Scientist: How does the starting design sit on its target? It is a nanobody against a pseudouridine synthase RsuA/RluA-like domain-containing protein from Phycisphaerae.

Target: MTTPVANAAVAVEVAYEDPHYLVLNKAGGRVVQPGRGHQDDALLNGLMASPFGPELRKLGARRDFGVIHRLDRDTSGALLVARTVPGYDGLRSAFTERRVEKDYLVLVDPAPSSPSGRVDLPLREVERAGVRLAVPDPAGQPAHTAWRQVAAGPKHAMLACRISTGRLHQIRVHLTEGVGVQIMGDRIYRVDEPPDTSSKAMRLAGPMHLHAWRLGFPHPVTDRPEQHRIEPPPSFLSAMGECGLQPVGAQ

Starting nanobody, numbered sequentially along its chain: EVQVVESGGGLVQPGGSLRLSCAASGFTFDPDFDTMAWYRQAPGNQHERVAIIFSNGYAHYPDSVKGRFTISRDNAKNTGYLQMNSLKSEDTAVYYCARSTFNFDTLWEYEYWGQGTQVTVSS

The two are predicted to dock like this:
Amino acid sequence: MTTPVANAAVAVEVAYEDPHYLVLNKAGGRVVQPGRGHQDDALLNGLMASPFGPELRKLGARRDFGVIHRLDRDTSGALLVARTVPGYDGLRSAFTERRVEKDYLVLVDPAPSSPSGRVDLPLREVERAGVRLAVPDPAGQPAHTAWRQVAAGPKHAMLACRISTGRLHQIRVHLTEGVGVQIMGDRIYRVDEPPDTSSKAMRLAGPMHLHAWRLGFPHPVTDRPEQHRIEPPPSFLSAMGECGLQPVGAQ
Amino acid sequence: EVQVVESGGGLVQPGGSLRLSCAASGFTFDPDFDTMAWYRQAPGNQHERVAIIFSNGYAHYPDSVKGRFTISRDNAKNTGYLQMNSLKSEDTAVYYCARSTFNFDTLWEYEYWGQGTQVTVSS
Repeated sequence: MTTPVANAAVAVEVAYEDPHYLVLNKAGGRVVQPGRGHQDDALLNGLMASPFGPELRKLGARRDFGVIHRLDRDTSGALLVARTVPGYDGLRSAFTERRVEKDYLVLVDPAPSSPSGRVDLPLREVERAGVRLAVPDPAGQPAHTAWRQVAAGPKHAMLACRISTGRLHQIRVHLTEGVGVQIMGDRIYRVDEPPDTSSKAMRLAGPMHLHAWRLGFPHPVTDRPEQHRIEPPPSFLSAMGECGLQPVGAQ
Repeated sequence: EVQVVESGGGLVQPGGSLRLSCAASGFTFDPDFDTMAWYRQAPGNQHERVAIIFSNGYAHYPDSVKGRFTISRDNAKNTGYLQMNSLKSEDTAVYYCARSTFNFDTLWEYEYWGQGTQVTVSS
């Protein structure tokens, strides 16, 4: 838990700035925190070089340098970072007590046969061929994903997903194992096949069409409801158009 | 047609109670995605949100009604509620229920509002 190295070469997009927290727009392909293979090119390394760096250092390792939650490397969208002690403590409490709404948009192949559903498969983290994965396991950690189709085309659909837990690769595994659909651009989790841990799959670049679209939470100090949305990236919007999606509507 | 209809308003003395209902038709309330809120508007004022309940059961109230008002929902009946206790003359207003759902065209939630129900608190 050493202080992350500042790296100004890592771009940081701040979507919203509050005295106690930030909402960032994380690009797909960027890890949130430093780790194996990402010692200085994580989003947090860029934040340490930003004007917010002193605030994050003040929070220190005890408060994860302000990091509240994480997104997968290839997931894009809304990421919440605390700036102050009251901000961190209040937001961590909200996450622990499940007072946060986390919504995703995702493009899948094929379109599901049902208009909506829930997946409650417990998940366990495993390592296979040096790759960290999640698998369903009745003795694993509780995991809950609600989903519904919001648009559909001849082969594809867009789903909205809401999670109350944040397990490793949760939506990716729940959609493949629980719904029988694959996220477009997910090179690891496949329907009716083991996860792909090959060197080729691990090195491929390109967008995974899973986007952290909306966060809802009580303000860490005032308790007022906060809602923040991040529009999908251009690659996601392009893929929507190419799939010929038509709204399935509210009714 | 999607409709939201409030009921349960009326005349009540200070210190009294009322329970408002919010029935939805034309769509089924989705317990995992839909939110519900109650607003009020007195003559000459802006709408004030007095309660909101999120899909996870978390509810929020402004200080003006906290401790006196309780929002809830019954998913089986496709109906939401606002229990109002210890009513004051300042609570006199038209009360509106708002229900939200996803709108693909805008990628935003769309709110459906009812016509409102009058609550009058006077001796």

Colleague: It lies mostly across the target's strands. CDR1 pairs aspartates with target R118 and R148, CDR2 sits around target E101 and P225, and CDR3 covers a hydrophobic patch including target M158 and W213. All structures and effects here are computed, with no binding measurements involved.

Scientist: Does the D32Q+F33I variant hold onto the target as well as the start?

Colleague: No, it is predicted to hold less well. Binder D32 had a salt bridge to target R118, and binder F33 lay against target A146, W147 and R148. Losing either the charge or the ring could matter, but the variant has no reliable placement.

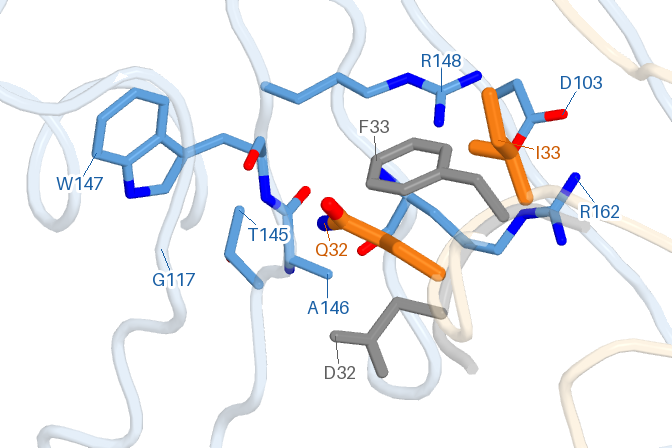
D32Q+F33I overlaid on the earlier pose, with old side chains gray, new ones orange and target residues, including A146, W147 and R148, blue. These views use one predicted model apiece and draw its polar contacts as dashes; a bond that most other predictions lack is treated as absent in the text.

Scientist: Is the binder worse after F102W?

Colleague: Yes, predicted binding is worse. Binder F102 nestles against target L105, V150 and W213. Tryptophan may be too bulky there, though its position is uncertain.

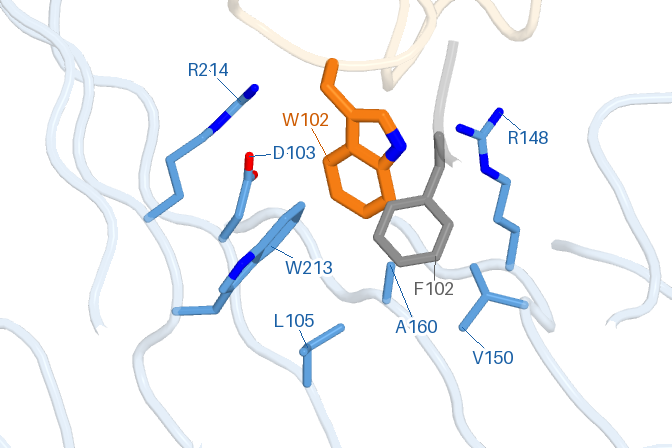
F102W overlaid on the earlier pose, near target L105, V150 and W213.

Scientist: Does D32W favor or disfavor binding?

Colleague: It disfavors binding in the prediction. Its contacts are unresolved, but tryptophan cannot keep the salt bridge to target R118, which suggests the acid is useful.

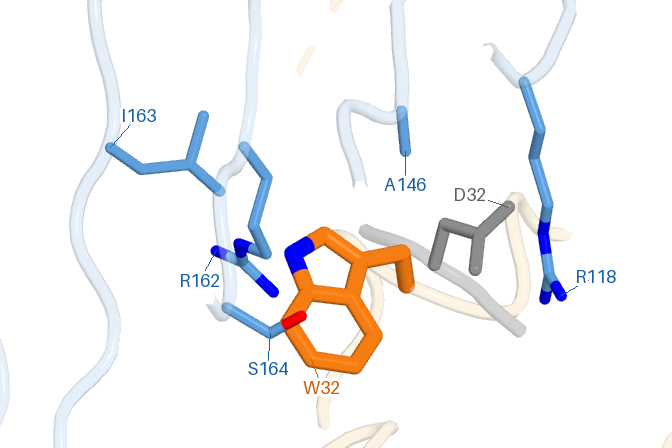
D32W overlaid on the earlier pose, near target R118, A146 and R162.

Scientist: Does S55R+F102R leave binding unchanged?

Colleague: No, predicted binding drops sharply, with no dependable pose. Binder S55 hydrogen-bonded to target E101 and R162, while binder F102 had hydrophobic neighbors. Long, positive side chains may suit neither site on this arginine-rich face, but their effects can't be separated.

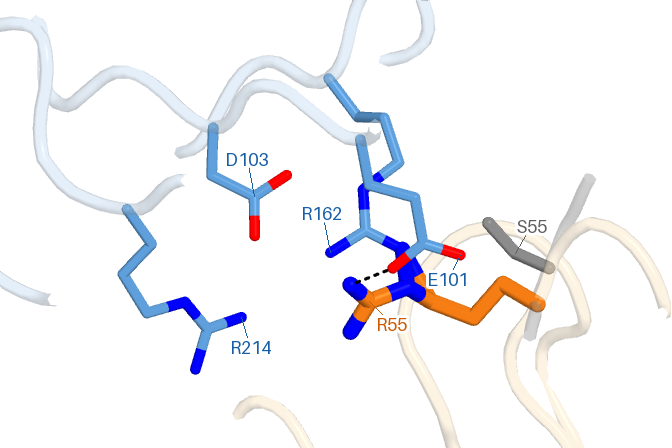
S55R with target E101, D103, R162 and R214.

Scientist: Does I52N make the binder stick better?

Colleague: No, it is expected to bind worse. Binder I52 only grazes target P225, and the variant's placement is unclear, so the contacts don't explain the loss.

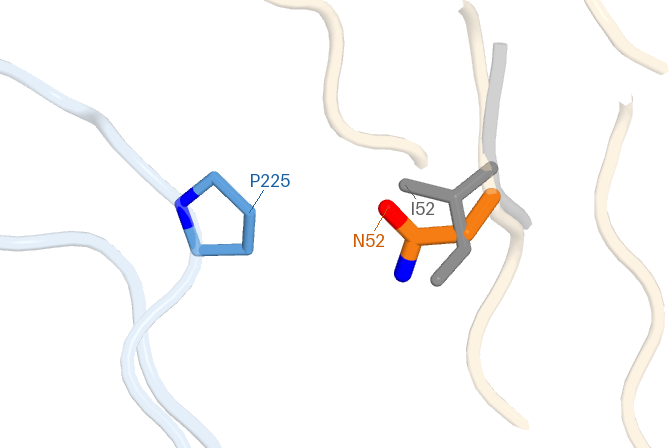
I52N beside target P225.

Scientist: Does the F54I variant keep its hold?

Colleague: No, its modelled hold is weaker. The binder's ring rests against target E101 and P225. The smaller, branched isoleucine probably covers less of that surface, though it can't be placed with confidence.

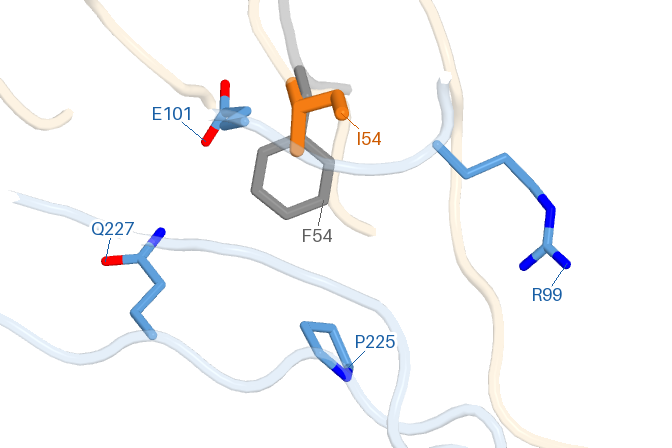
F54I with target R99, E101 and P225.

Scientist: Is S55Y+Y58H worse than the running best?

Colleague: Yes, it is predicted to bind worse, and its pose is unsettled. Tyrosine may crowd the polar site of binder S55. Histidine may fail to reproduce binder Y58's packing against target R99 and P218 or its hydrogen bond to target D223.

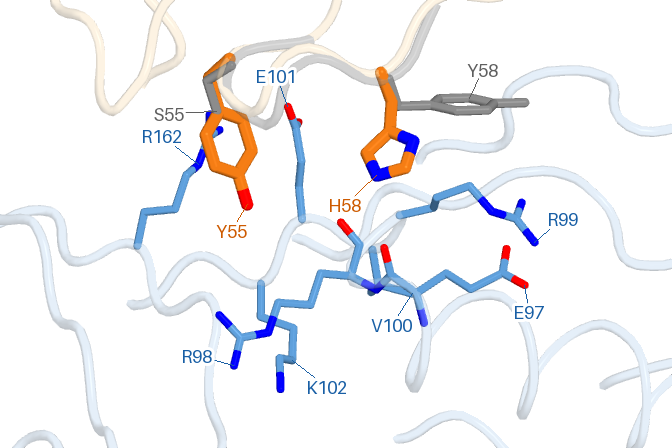
S55Y+Y58H overlaid on the earlier pose, near target R99, E101 and R162.

Scientist: Which way does F33Y+N56V move binding?

Colleague: Downward, by prediction. Tyrosine adds a hydroxyl to the binder's well-packed F33 ring, while valine lacks the amide that binder N56 offers the backbone of target R98. Either could be responsible, and there is no trustworthy pose to consult.

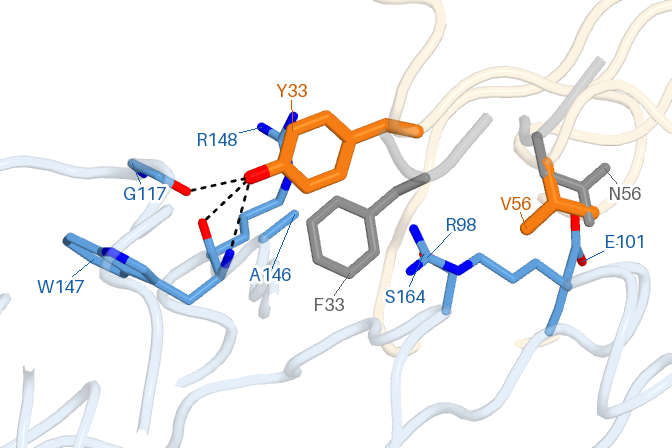
F33Y+N56V with target R98, A146, W147 and R148.

Scientist: Is binding the same after Y58G?

Colleague: No, computed binding goes down. The new arrangement is uncertain, but glycine removes the side chain that met target R99, P218 and D223, and may also loosen CDR2.

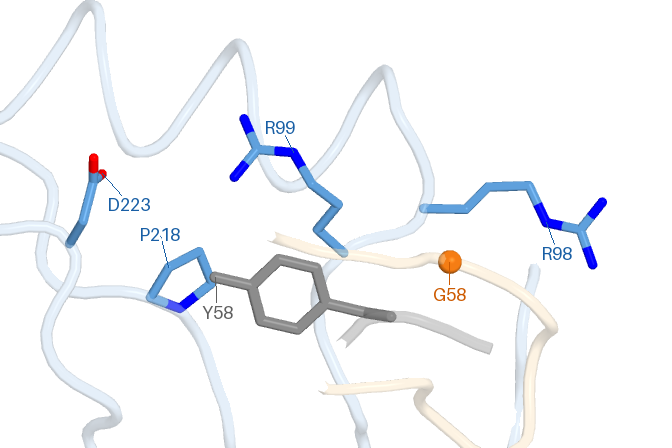
Y58G with target R99, P218 and D223.

Scientist: Does D105W help the binder stick?

Colleague: Yes, it improves predicted binding and becomes the running best. Binder D105 hardly reached target P247, whereas tryptophan packs against it. A broad ring against proline plausibly outweighs the contact lost between binder L107 and target P232.

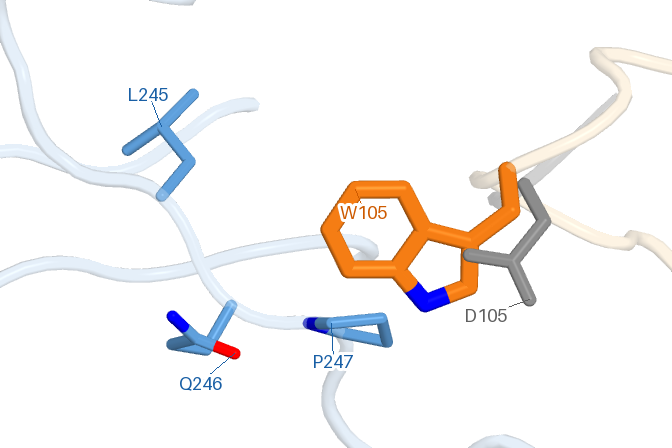
D105W with target L245, Q246 and P247.

Scientist: With that carried forward, does N56W+W108E hold on as well?

Colleague: No, it is predicted to hold less well, with no clear pose. Binder N56 hydrogen-bonded to the backbone of target R98, while binder W108 only brushed target R229. Bulk at binder position 56 could be the trouble, but this trial doesn't isolate it.

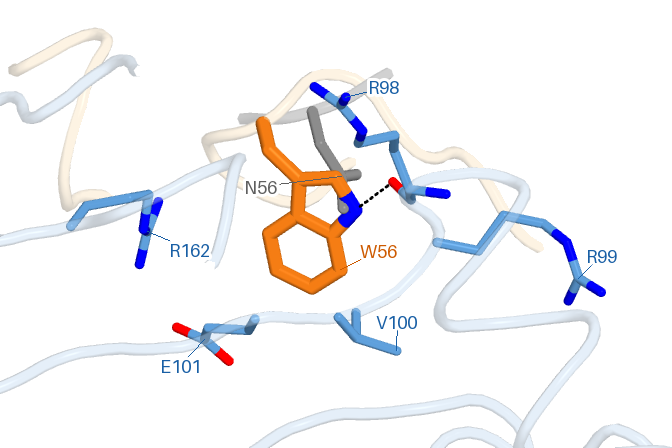
N56W with target R98, R99 and E101.

Scientist: Is the binder worse after F102L+W108E?

Colleague: No, it is predicted to bind far better, and both replacements join the running best. Binder L102 keeps target W213, trades target L105 and V150 for D103, and makes a backbone hydrogen bond to target R148. Binder T101 also bonds to that arginine, although binder S55 loses its bonds to target E101.

Binder E108 makes no lasting contact. The smaller leucine may let CDR3 settle against the strands, but the credit belongs to the pair.

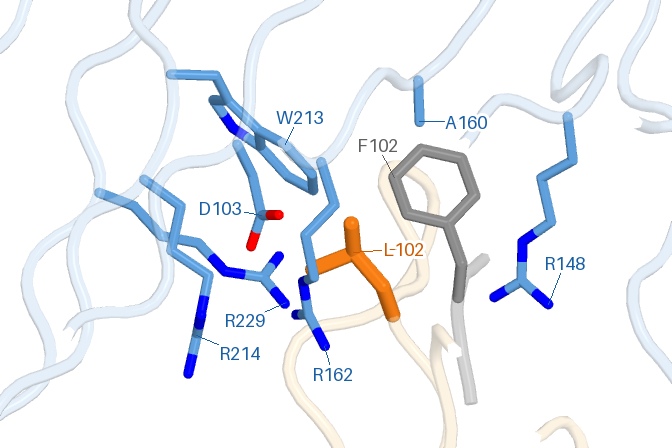
F102L with target D103, R148 and W213.

Scientist: Does F54I+F104M favor or disfavor binding?

Colleague: It strongly disfavors predicted binding. Binder I54 keeps target E101 but loses P225. Binder F104 had settled among target L105, M158, W213, P232 and M240, whereas methionine meets target V150 and P247 instead. Binder T101 and L102 also lose their bonds to target R148. Despite some gains in CDR1 and CDR2, giving up both rings appears costly.

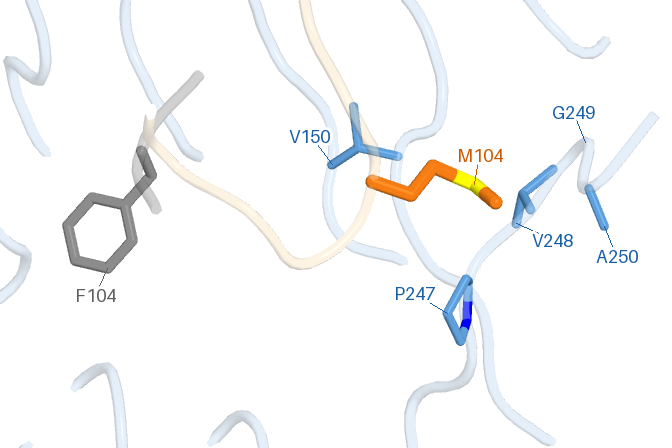
F104M near target V150 and P247, with the old binder overlaid on the new pose.

Scientist: Does F54W leave binding unchanged?

Colleague: No, modelled binding goes up, making this the running best. Tryptophan keeps target E101 and P225 and extends to G216 and F217. Binder N56 also gains packing against target R99, and binder Y58 against target P225. Together with the isoleucine result, this suggests the site rewards a broad aromatic surface.

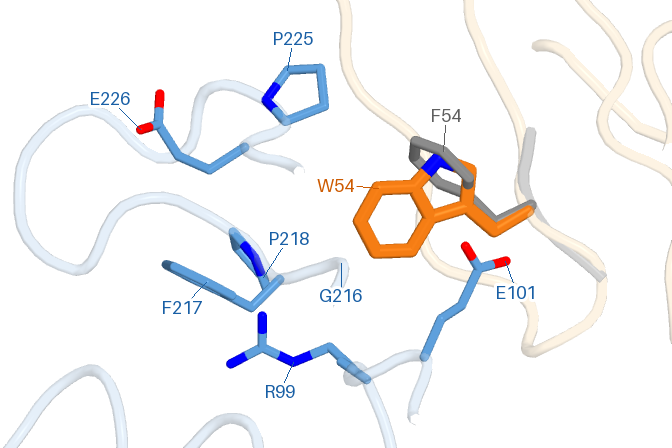
F54W with target E101, G216, F217 and P225.

Scientist: Does W105E make it stick better?

Colleague: No, predicted binding worsens. In the running best, binder W105 lies against target A151 and P247 and hydrogen-bonds to the backbone of target V150. Glutamate merely skims target P247, G249 and A250, and the CDR3 bonds to target R148 disappear. Like the original aspartate, it seems to offer too little nonpolar surface.

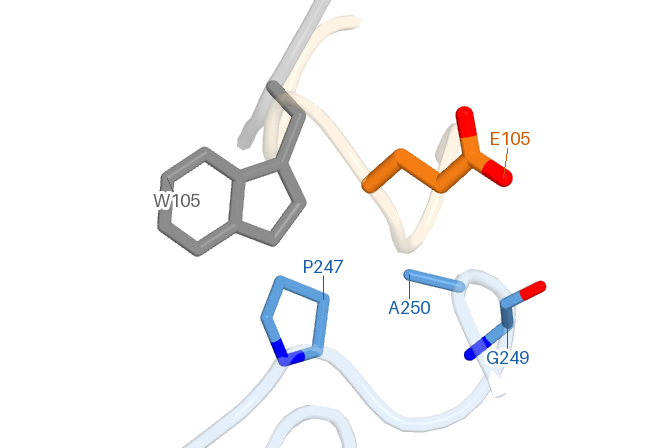
W105E near target P247, G249 and A250, with the old binder overlaid on the new pose.

Scientist: Does the W105L variant hold on as well as the running best?

Colleague: No, its predicted hold is weaker. Leucine keeps target P247 but loses A151 and the bond to V150. Binder T101 lets go of target R148, and a new salt bridge from binder E109 to target R229 doesn't make up the difference. Hydrophobicity alone seems insufficient here.

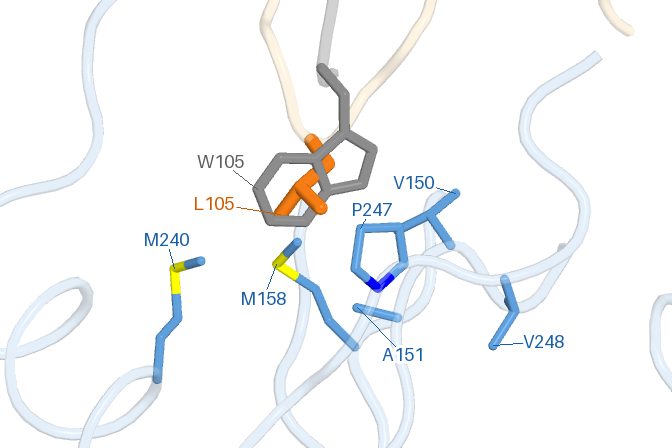
W105L with target V150, A151 and P247.

Scientist: Which design comes out best overall?

Colleague: The one carrying F54W+F102L+D105W+W108E. It is predicted to bind far better than the start, with a confidently modelled interface.

Its sequence: EVQVVESGGGLVQPGGSLRLSCAASGFTFDPDFDTMAWYRQAPGNQHERVAIIWSNGYAHYPDSVKGRFTISRDNAKNTGYLQMNSLKSEDTAVYYCARSTLNFWTLEEYEYWGQGTQVTVSS

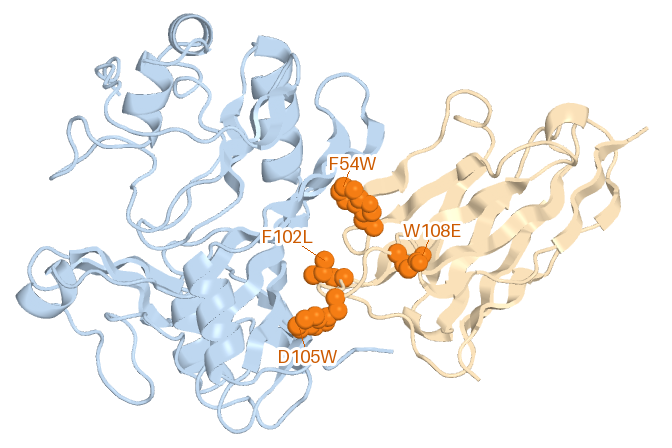
The whole final complex, with the target pale blue, the binder pale orange and side chains that differ from the start as orange spheres.

Scientist: What does this target want from a binder?

Colleague: In CDR1, the predictions favor keeping the acids D30 and D32 opposite target R148 and R118, with binder F33 against the strands. In CDR2, they favor tryptophan at 54 and tyrosine at 58 around target P225. Small polar residues remain at binder 55 and 56, though alternatives there appear only in paired replacements.

In CDR3, they favor F104 on the hydrophobic patch, leucine at 102 alongside glutamate at 108, and tryptophan at 105, which both packs and donates a hydrogen bond. They argue against tryptophan at binder 32 or 102, asparagine at 52, stripping the rings from 54 or 58, and an acid or leucine at 105.